Side-chain swaps in a minibinder against a bacterial thioredoxin domain-containing protein

The binder covers a surface of helices and loops on its target, a bacterial thioredoxin domain-containing protein, where nonpolar side chains lie among acidic ones.

Target sequence: MTHYQRAPELHVSEWLNTPEPITLAQLKGEVVVLHAFQMLCPTCVSHGLPQAQALHKLFADEKVNILGLHTVFEHHQVMDKAALKVFISEYRLSFPIGIDTPSTQGVIPKTMQEYMLRGTPSIIVIDKQGQIRLSHFGHIPDLALGKIVGQLVAEPFETDKHTSPSKDTDIFKPQEERAEKGCDQTGCSI

Starting binder, 66 residues: QPLTPIEKVFYRVFKYFLEEAKKYGIEAEIRYLRRNGFEDLGRFAYRAARKLGDKDLLSFLEEFLR

The predicted pose of the binder on its target:
Amino acid sequence: MTHYQRAPELHVSEWLNTPEPITLAQLKGEVVVLHAFQMLCPTCVSHGLPQAQALHKLFADEKVNILGLHTVFEHHQVMDKAALKVFISEYRLSFPIGIDTPSTQGVIPKTMQEYMLRGTPSIIVIDKQGQIRLSHFGHIPDLALGKIVGQLVAEPFETDKHTSPSKDTDIFKPQEERAEKGCDQTGCSI
Amino acid sequence: QPLTPIEKVFYRVFKYFLEEAKKYGIEAEIRYLRRNGFEDLGRFAYRAARKLGDKDLLSFLEEFLR
């Protein structure tokens, strides 16, 4: 029996690279790949963000939404919106980027807190039903991520049709990817 | 020589790291920066420090990048 957690809605104070704010509710029926990053995260810069940009181009018009989340939990003074805009331009990032809403209760922003992220980079893959299928801290190989996204794109978005798999027309056959949450053993400190 | 936008950003960043180094010790801050792999980003700041003649930051970055 497979049970996936529903992705909490994003807490974003401002969106960049998009004309309108984006919500996960609006994206039901489409696959979402959320890249949580900081511009001062070297692994994000060297691997995570190029990967997000490549996916954005690869899955254009394929009902896959690549979203960046700038989730600042350290060095807040030097990771402001103005710096982020220069960074986005310099690194030629074209996917939508949301600024994770700062918390008034501590240094961890609201989306990072609600998703219980361990740090950056974090990659969260959300299926058409709005369920988290992968939550991974650290580096993930391009082919592994592409495989998961491709599988989820192929899954139907439907209300429940309870026909036995042995019936004539079985257009839904789930290929379950066991989403891994926080499986990386690299140190994570909040 | 004018700074590029990215050089301006990382000049601000590494001026901030230099102030942290003054509070907690230069060697401790350099260990932190090396542990977290800031060398490539530091090269933007290094170019800016050279262009501006910021000798204090340049001295810090020369130590960090060696």

The binder's first helix supplies most of the starting interface, lying against target Leu40, His75, Val78, Ala83 and Val86, with support from its second and third helices. All structures and binding effects described here are computed, and none is measured. Each round makes one or more swaps in the incumbent, the best binder so far, which stays in place unless a variant improves on it.

1. What does Val9→Arg/Tyr16→Lys do in the first helix? Predicted affinity falls sharply. In the incumbent, Val9 rests on target Ala83 and Val86, and Tyr16 on target His75, Gln77 and Val78. The variant cannot be placed reliably. Charged side chains probably suit these packing sites poorly, though the two effects cannot be separated.

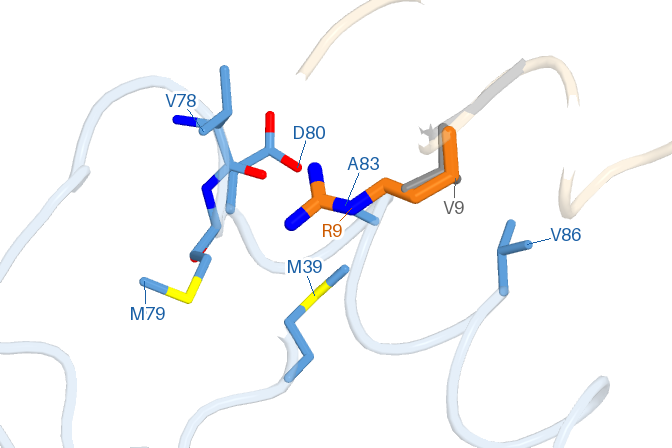
Val9→Arg overlaid on the earlier pose near target Asp80, Ala83 and Val86, with the old side chain gray, the new one orange and target residues blue. The close-ups each come from a single predicted structure, whose polar contacts are dashed; a bond that most other predictions lack is treated as absent in the text.

2. How does Thr4→Arg/Asn36→Lys fare? Predicted affinity rises greatly, and both swaps enter the incumbent. Binder loop residue Thr4 has no steady partner, whereas Arg4 forms a salt bridge with target Glu90. In the second helix, Asn36 only grazes target Pro42, whereas Lys36 pairs with target Glu74. Complementing these acids plausibly explains the gain, but neither swap is tested alone.

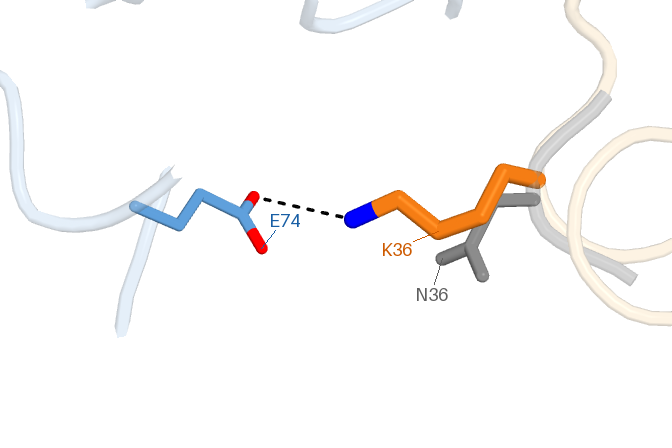
Asn36→Lys beside target Glu74.

3. What happens with Ile6→Gln, early in the first helix? There is a large fall in predicted affinity. Ile6 sits against target Val86 and Glu90, and the glutamine variant finds no dependable binding position. A polar amide is likely a poor substitute for branched hydrocarbon against valine.

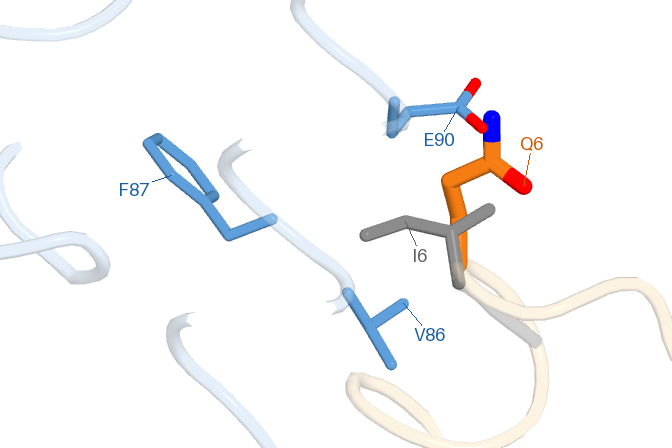
Ile6→Gln overlaid on the earlier pose, with target Val86, Phe87 and Glu90.

4. And with Ile6→Asn/Phe17→His, both in the first helix? Predicted affinity drops steeply. The incumbent sets Ile6 against target Val86 and Glu90, and Phe17 against target His75; the variant's placement is uncertain. Both replacements are more polar, so lost nonpolar packing is a reasonable explanation for the pair.

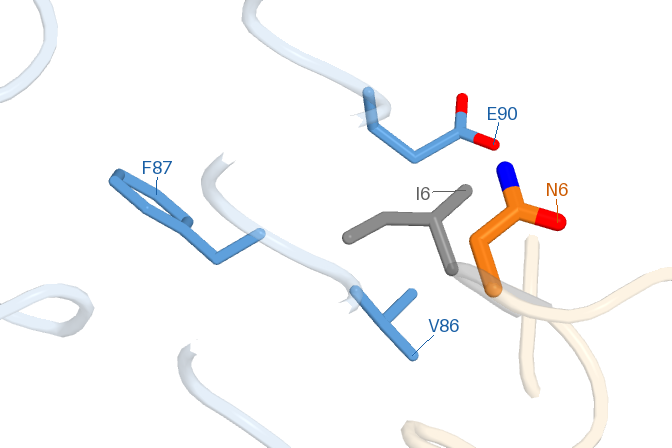
Ile6→Asn with target Val86, Phe87 and Glu90.

5. What comes of Arg4→Asn/Tyr32→Arg, in the loop and second helix? Predicted affinity falls far below the incumbent's. The swaps remove the arginine that pairs with target Glu90 and the tyrosine that hydrogen-bonds to target His75, and no convincing complex emerges. Either loss, or both, could be responsible.

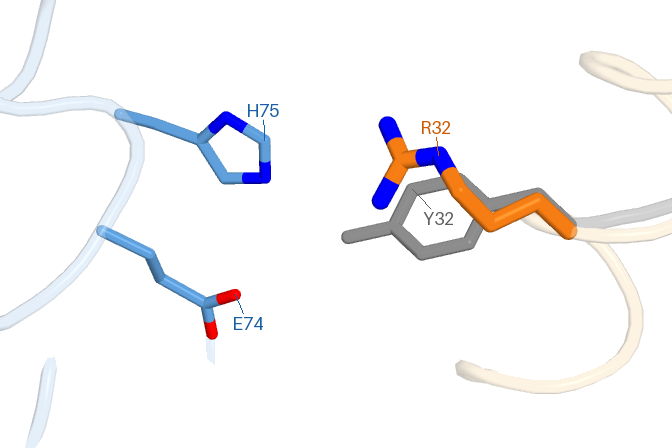
Tyr32→Arg overlaid on the earlier pose, with target Glu74 and His75.

6. How does the first helix respond to Ile6→Tyr/Val13→Trp? Predicted affinity falls heavily. Ile6 normally meets target Val86 and Glu90, while Val13 nestles against target Leu40 and Val78. With aromatic rings at both positions, the binder has no trustworthy placement, perhaps because their bulk holds the helix off the surface.

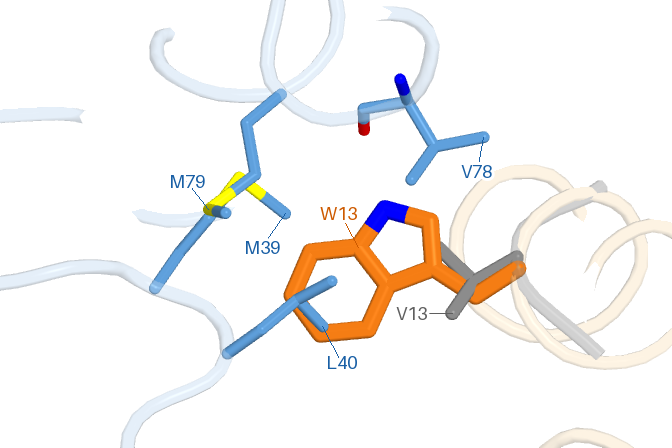
Val13→Trp overlaid on the earlier pose, with target Met39, Leu40, Val78 and Met79.

7. What does Ile6→Arg do by itself? It brings a steep fall in predicted affinity. Arginine could in principle pair with target Glu90, but the variant settles into no reliable position. Isoleucine's snug fit against target Val86 and Glu90 seems to matter more than an opposite charge.

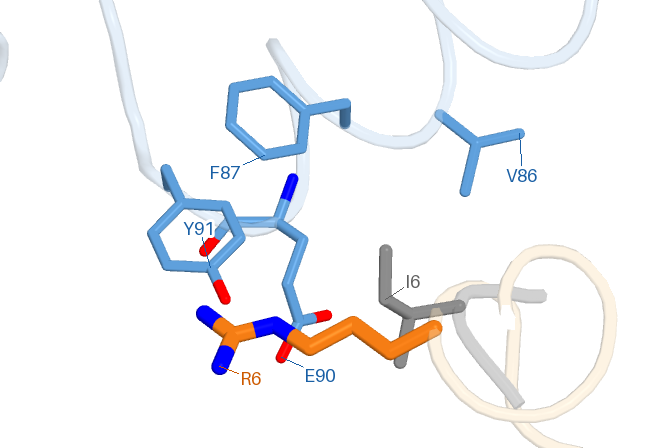
Ile6→Arg overlaid on the earlier pose, with target Val86, Phe87, Glu90 and Tyr91.

8. What about Ile6→Asp? Predicted affinity falls sharply. Asp6 merely brushes target Val86, and the binder shifts. Its Arg4 loses the salt bridge to target Glu90, and its Pro5 and Val9 leave target Val86, although its Phe10 picks up target Met39, Ala83 and Val86. A short acid probably packs poorly here and may repel the target's glutamate.

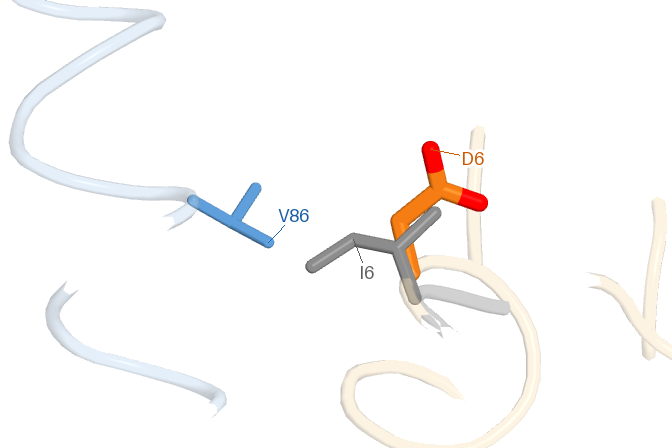
Ile6→Asp beside target Val86, with the old binder overlaid on the new pose.

9. How does Phe44→Tyr fare in the third helix? Predicted affinity rises, and Tyr44 joins the incumbent. Phenylalanine only skims target Glu90 and Tyr91, while tyrosine hydrogen-bonds to the latter. The added hydroxyl appears to supply a polar link while preserving the ring.

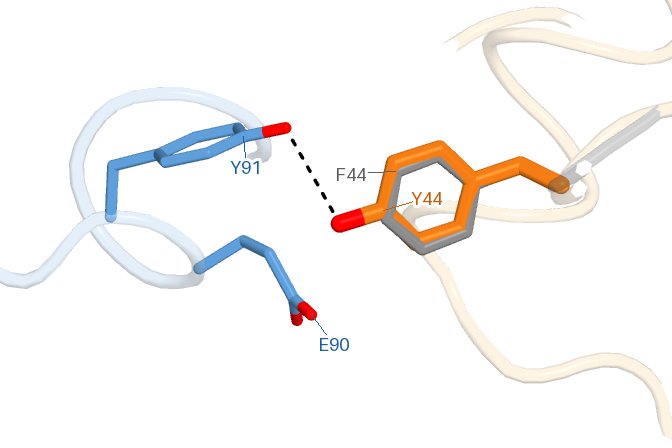
Phe44→Tyr near target Glu90 and Tyr91, with the old binder overlaid on the new pose.

10. What follows from Phe10→Trp in the first helix? Predicted affinity falls. Phe10 leans on target Leu40, and tryptophan also reaches target Met39 and Phe87, but binder Tyr44 loses its hydrogen bond to target Tyr91. The larger ring may disturb the neighboring fit even as it touches more of the target.

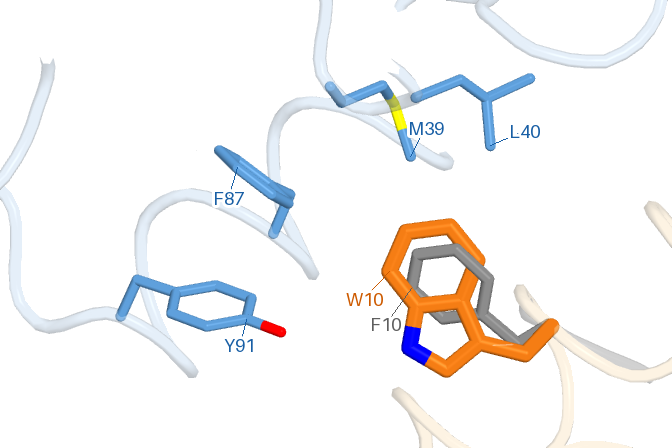
Phe10→Trp with target Met39, Leu40, Phe87 and Tyr91.

11. What is the effect of Lys8→Pro in the same helix? Predicted affinity falls a long way. Neither residue steadily touches the target, yet binder Pro5 loses target Val86, and binder Tyr44 switches its hydrogen bond from target Tyr91 to Glu90. Proline lacks a backbone amide hydrogen and probably distorts this binding helix.

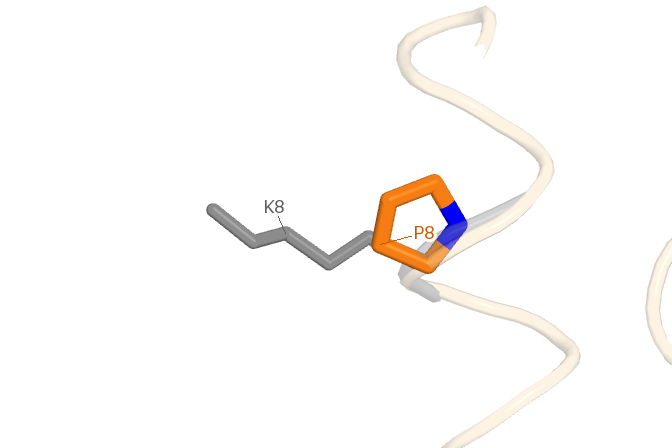
Lys8→Pro, with no target residue close enough to draw.

12. What does the charge reversal Arg35→Glu do in the second helix? Predicted affinity holds about level, so Arg35 stays. Arginine only grazes target Cys183, and glutamate has no lasting contact, while binder Leu41 gains packing against target Val45. Position 35 appears too peripheral for its charge to matter much.

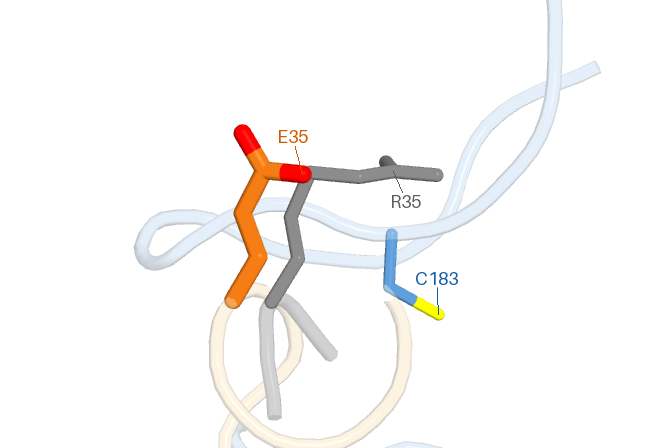
Arg35→Glu near target Cys183.

13. How does Arg12→Met/Tyr44→Glu turn out? The fall in predicted affinity is large. First-helix Arg12 forms a salt bridge with target Asp80, hydrogen-bonds to the backbone of target Gln77 and lies against target Val78; methionine just brushes that valine. Glu44 gives up the hydrogen bond to target Tyr91 and finds no steady partner. Lost polar links are a likely cause, with each swap's share unknown.

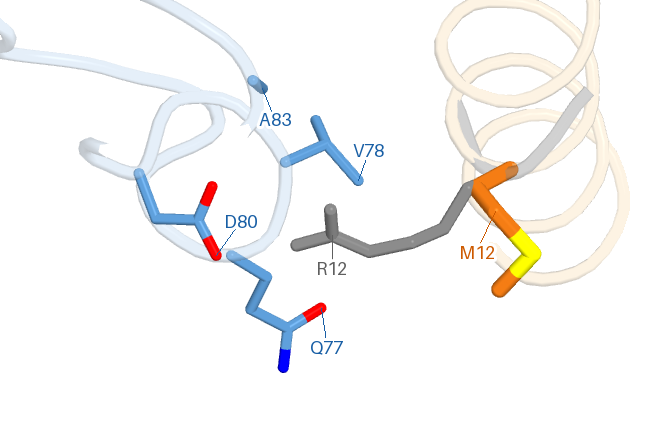
Arg12→Met with target Gln77, Val78, Asp80 and Ala83.

14. What happens when the first helix takes Val9→Phe/Val13→Asn? Predicted affinity drops sharply. Val9 fits against target Ala83 and Val86, and Val13 against target Leu40 and Val78, but the variant's binding position is unresolved. Crowding at the first site, polarity at the second, or both may be to blame.

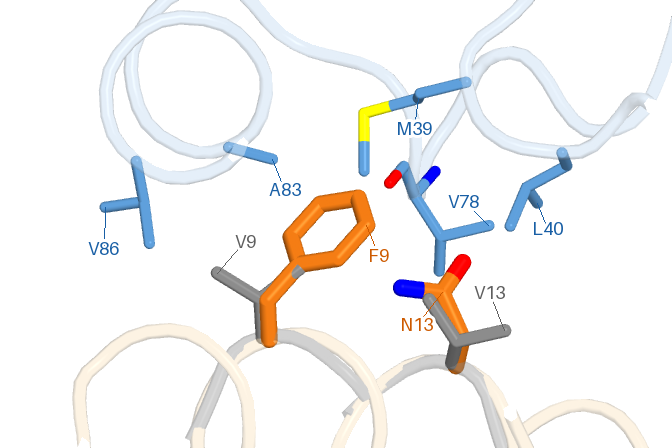
Val9→Phe/Val13→Asn overlaid on the earlier pose, with target Leu40, Val78, Ala83 and Val86.

15. Where does Tyr32→His leave the binder? Predicted affinity is about unchanged, and the incumbent keeps Tyr32. The hydrogen bond to target His75 disappears and histidine makes no steady contact in its place, which suggests that this bond contributes little.

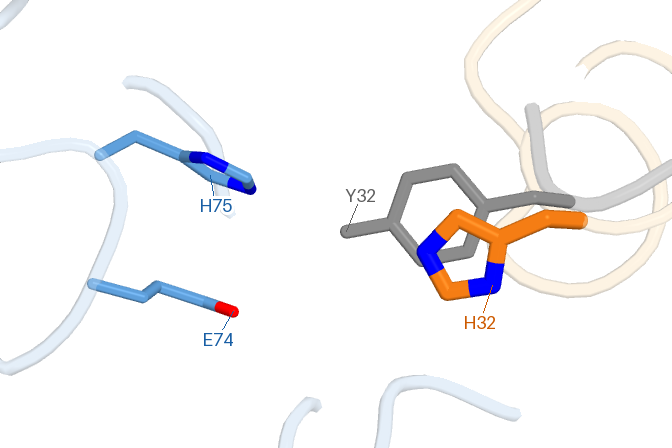
Tyr32→His with target Glu74 and His75.

16. What does Leu41→Phe bring to the third helix? Predicted affinity rises, making this variant the incumbent. By this stage Leu41 only skims target Met39 and Tyr91, whereas phenylalanine settles against target Leu40, Cys41, Pro42 and Val45. Covering that nonpolar patch apparently outweighs the loss of binder Tyr44's hydrogen bond to target Tyr91.

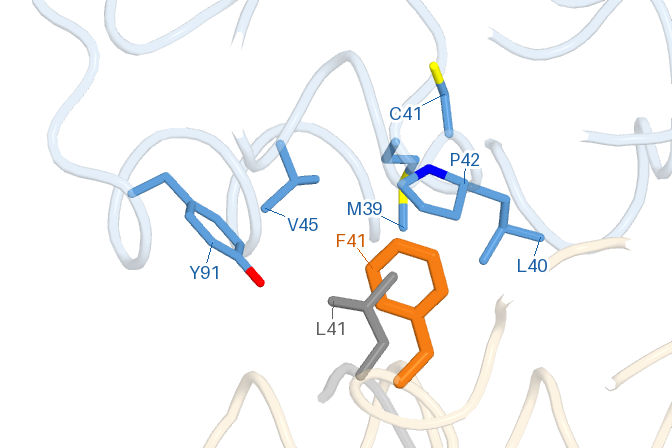
Leu41→Phe with target Leu40, Cys41, Pro42 and Val45.

17. How does Arg35→Lys/Lys36→Asn compare? Predicted affinity falls. Position 35 grazes target Cys183 either way. Asn36 hydrogen-bonds to that cysteine's backbone but lacks lysine's salt bridge to target Glu74. Elsewhere, binder Phe38 trades target Leu40 for Cys183, and binder Arg12 gains packing on target Val78. The missing charge pair is a plausible cause, though the swaps are not separated.

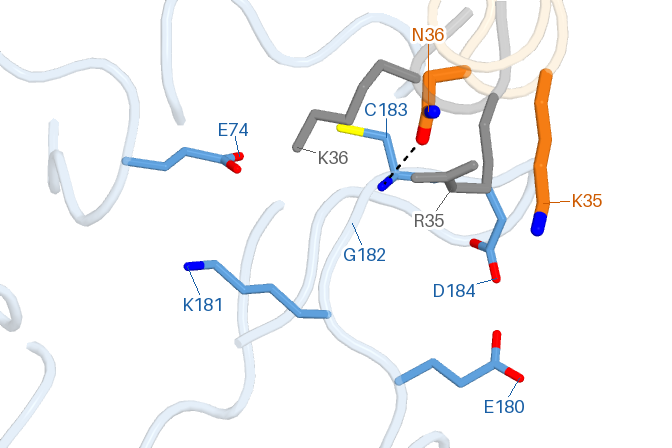
Arg35→Lys/Lys36→Asn with target Glu74, Gly182 and Cys183.

18. What results from Lys36→Arg? Predicted affinity stays roughly the same, and Lys36 remains. Arginine keeps the salt bridge to target Glu74 and the packing on target Cys183, though not on Gly182. Either long, positive side chain seems to serve.

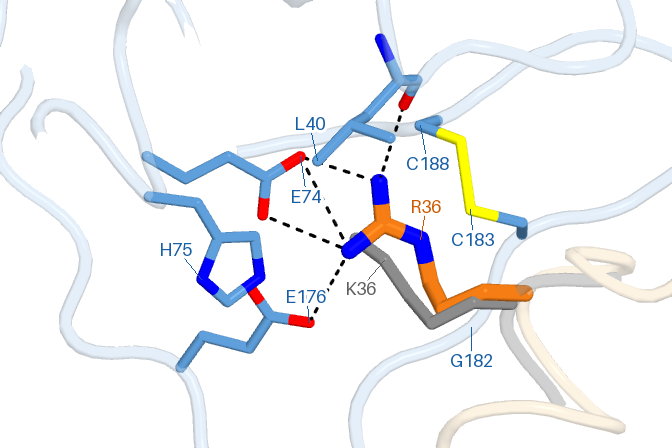
Lys36→Arg with target Glu74, Gly182 and Cys183.

The best design overall comes from round 16 and carries Thr4→Arg/Asn36→Lys/Leu41→Phe/Phe44→Tyr. Its predicted affinity is far above that of the start, and its interface is modelled with confidence.

Final sequence: QPLRPIEKVFYRVFKYFLEEAKKYGIEAEIRYLRRKGFEDFGRYAYRAARKLGDKDLLSFLEEFLR

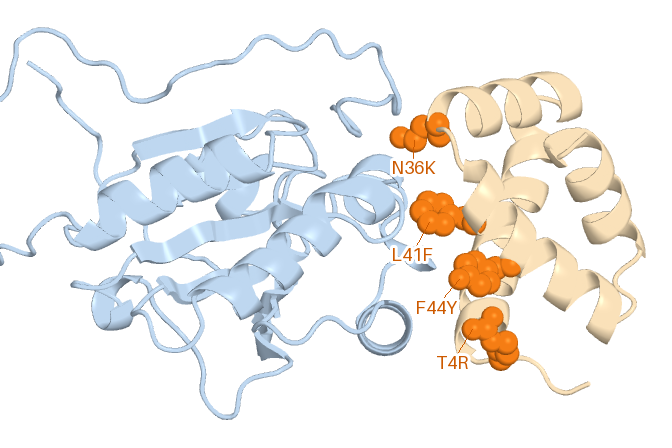
The whole final complex, with the target pale blue, the binder pale orange and side chains that differ from the start as orange spheres.

What does this target want from a binder? The predictions favor an intact first helix with a closely fitting nonpolar face. Binder Ile6, Val9, Phe10 and Val13 cover target Leu40, Val78, Ala83 and Val86, and the rings of binder Tyr16 and Phe17 lie against target His75. The evidence is clearest for Ile6. In the third helix, the predictions favor phenylalanine at 41, on the patch around target Pro42, and tyrosine at 44, which hydrogen-bonds to target Glu90 in the final model.

Around this core, the favored designs set positive side chains against acids: binder Arg4 with target Glu90, binder Arg12 with target Asp80, and lysine or arginine at binder position 36 with target Glu74. Support for these charges comes from paired swaps. Binder positions 32 and 35 tolerate the single swaps tried. The predictions argue against polar or charged residues at binder position 6, proline at 8 and tryptophan at 10, and against combinations that put bulky or polar side chains at 9 and 13.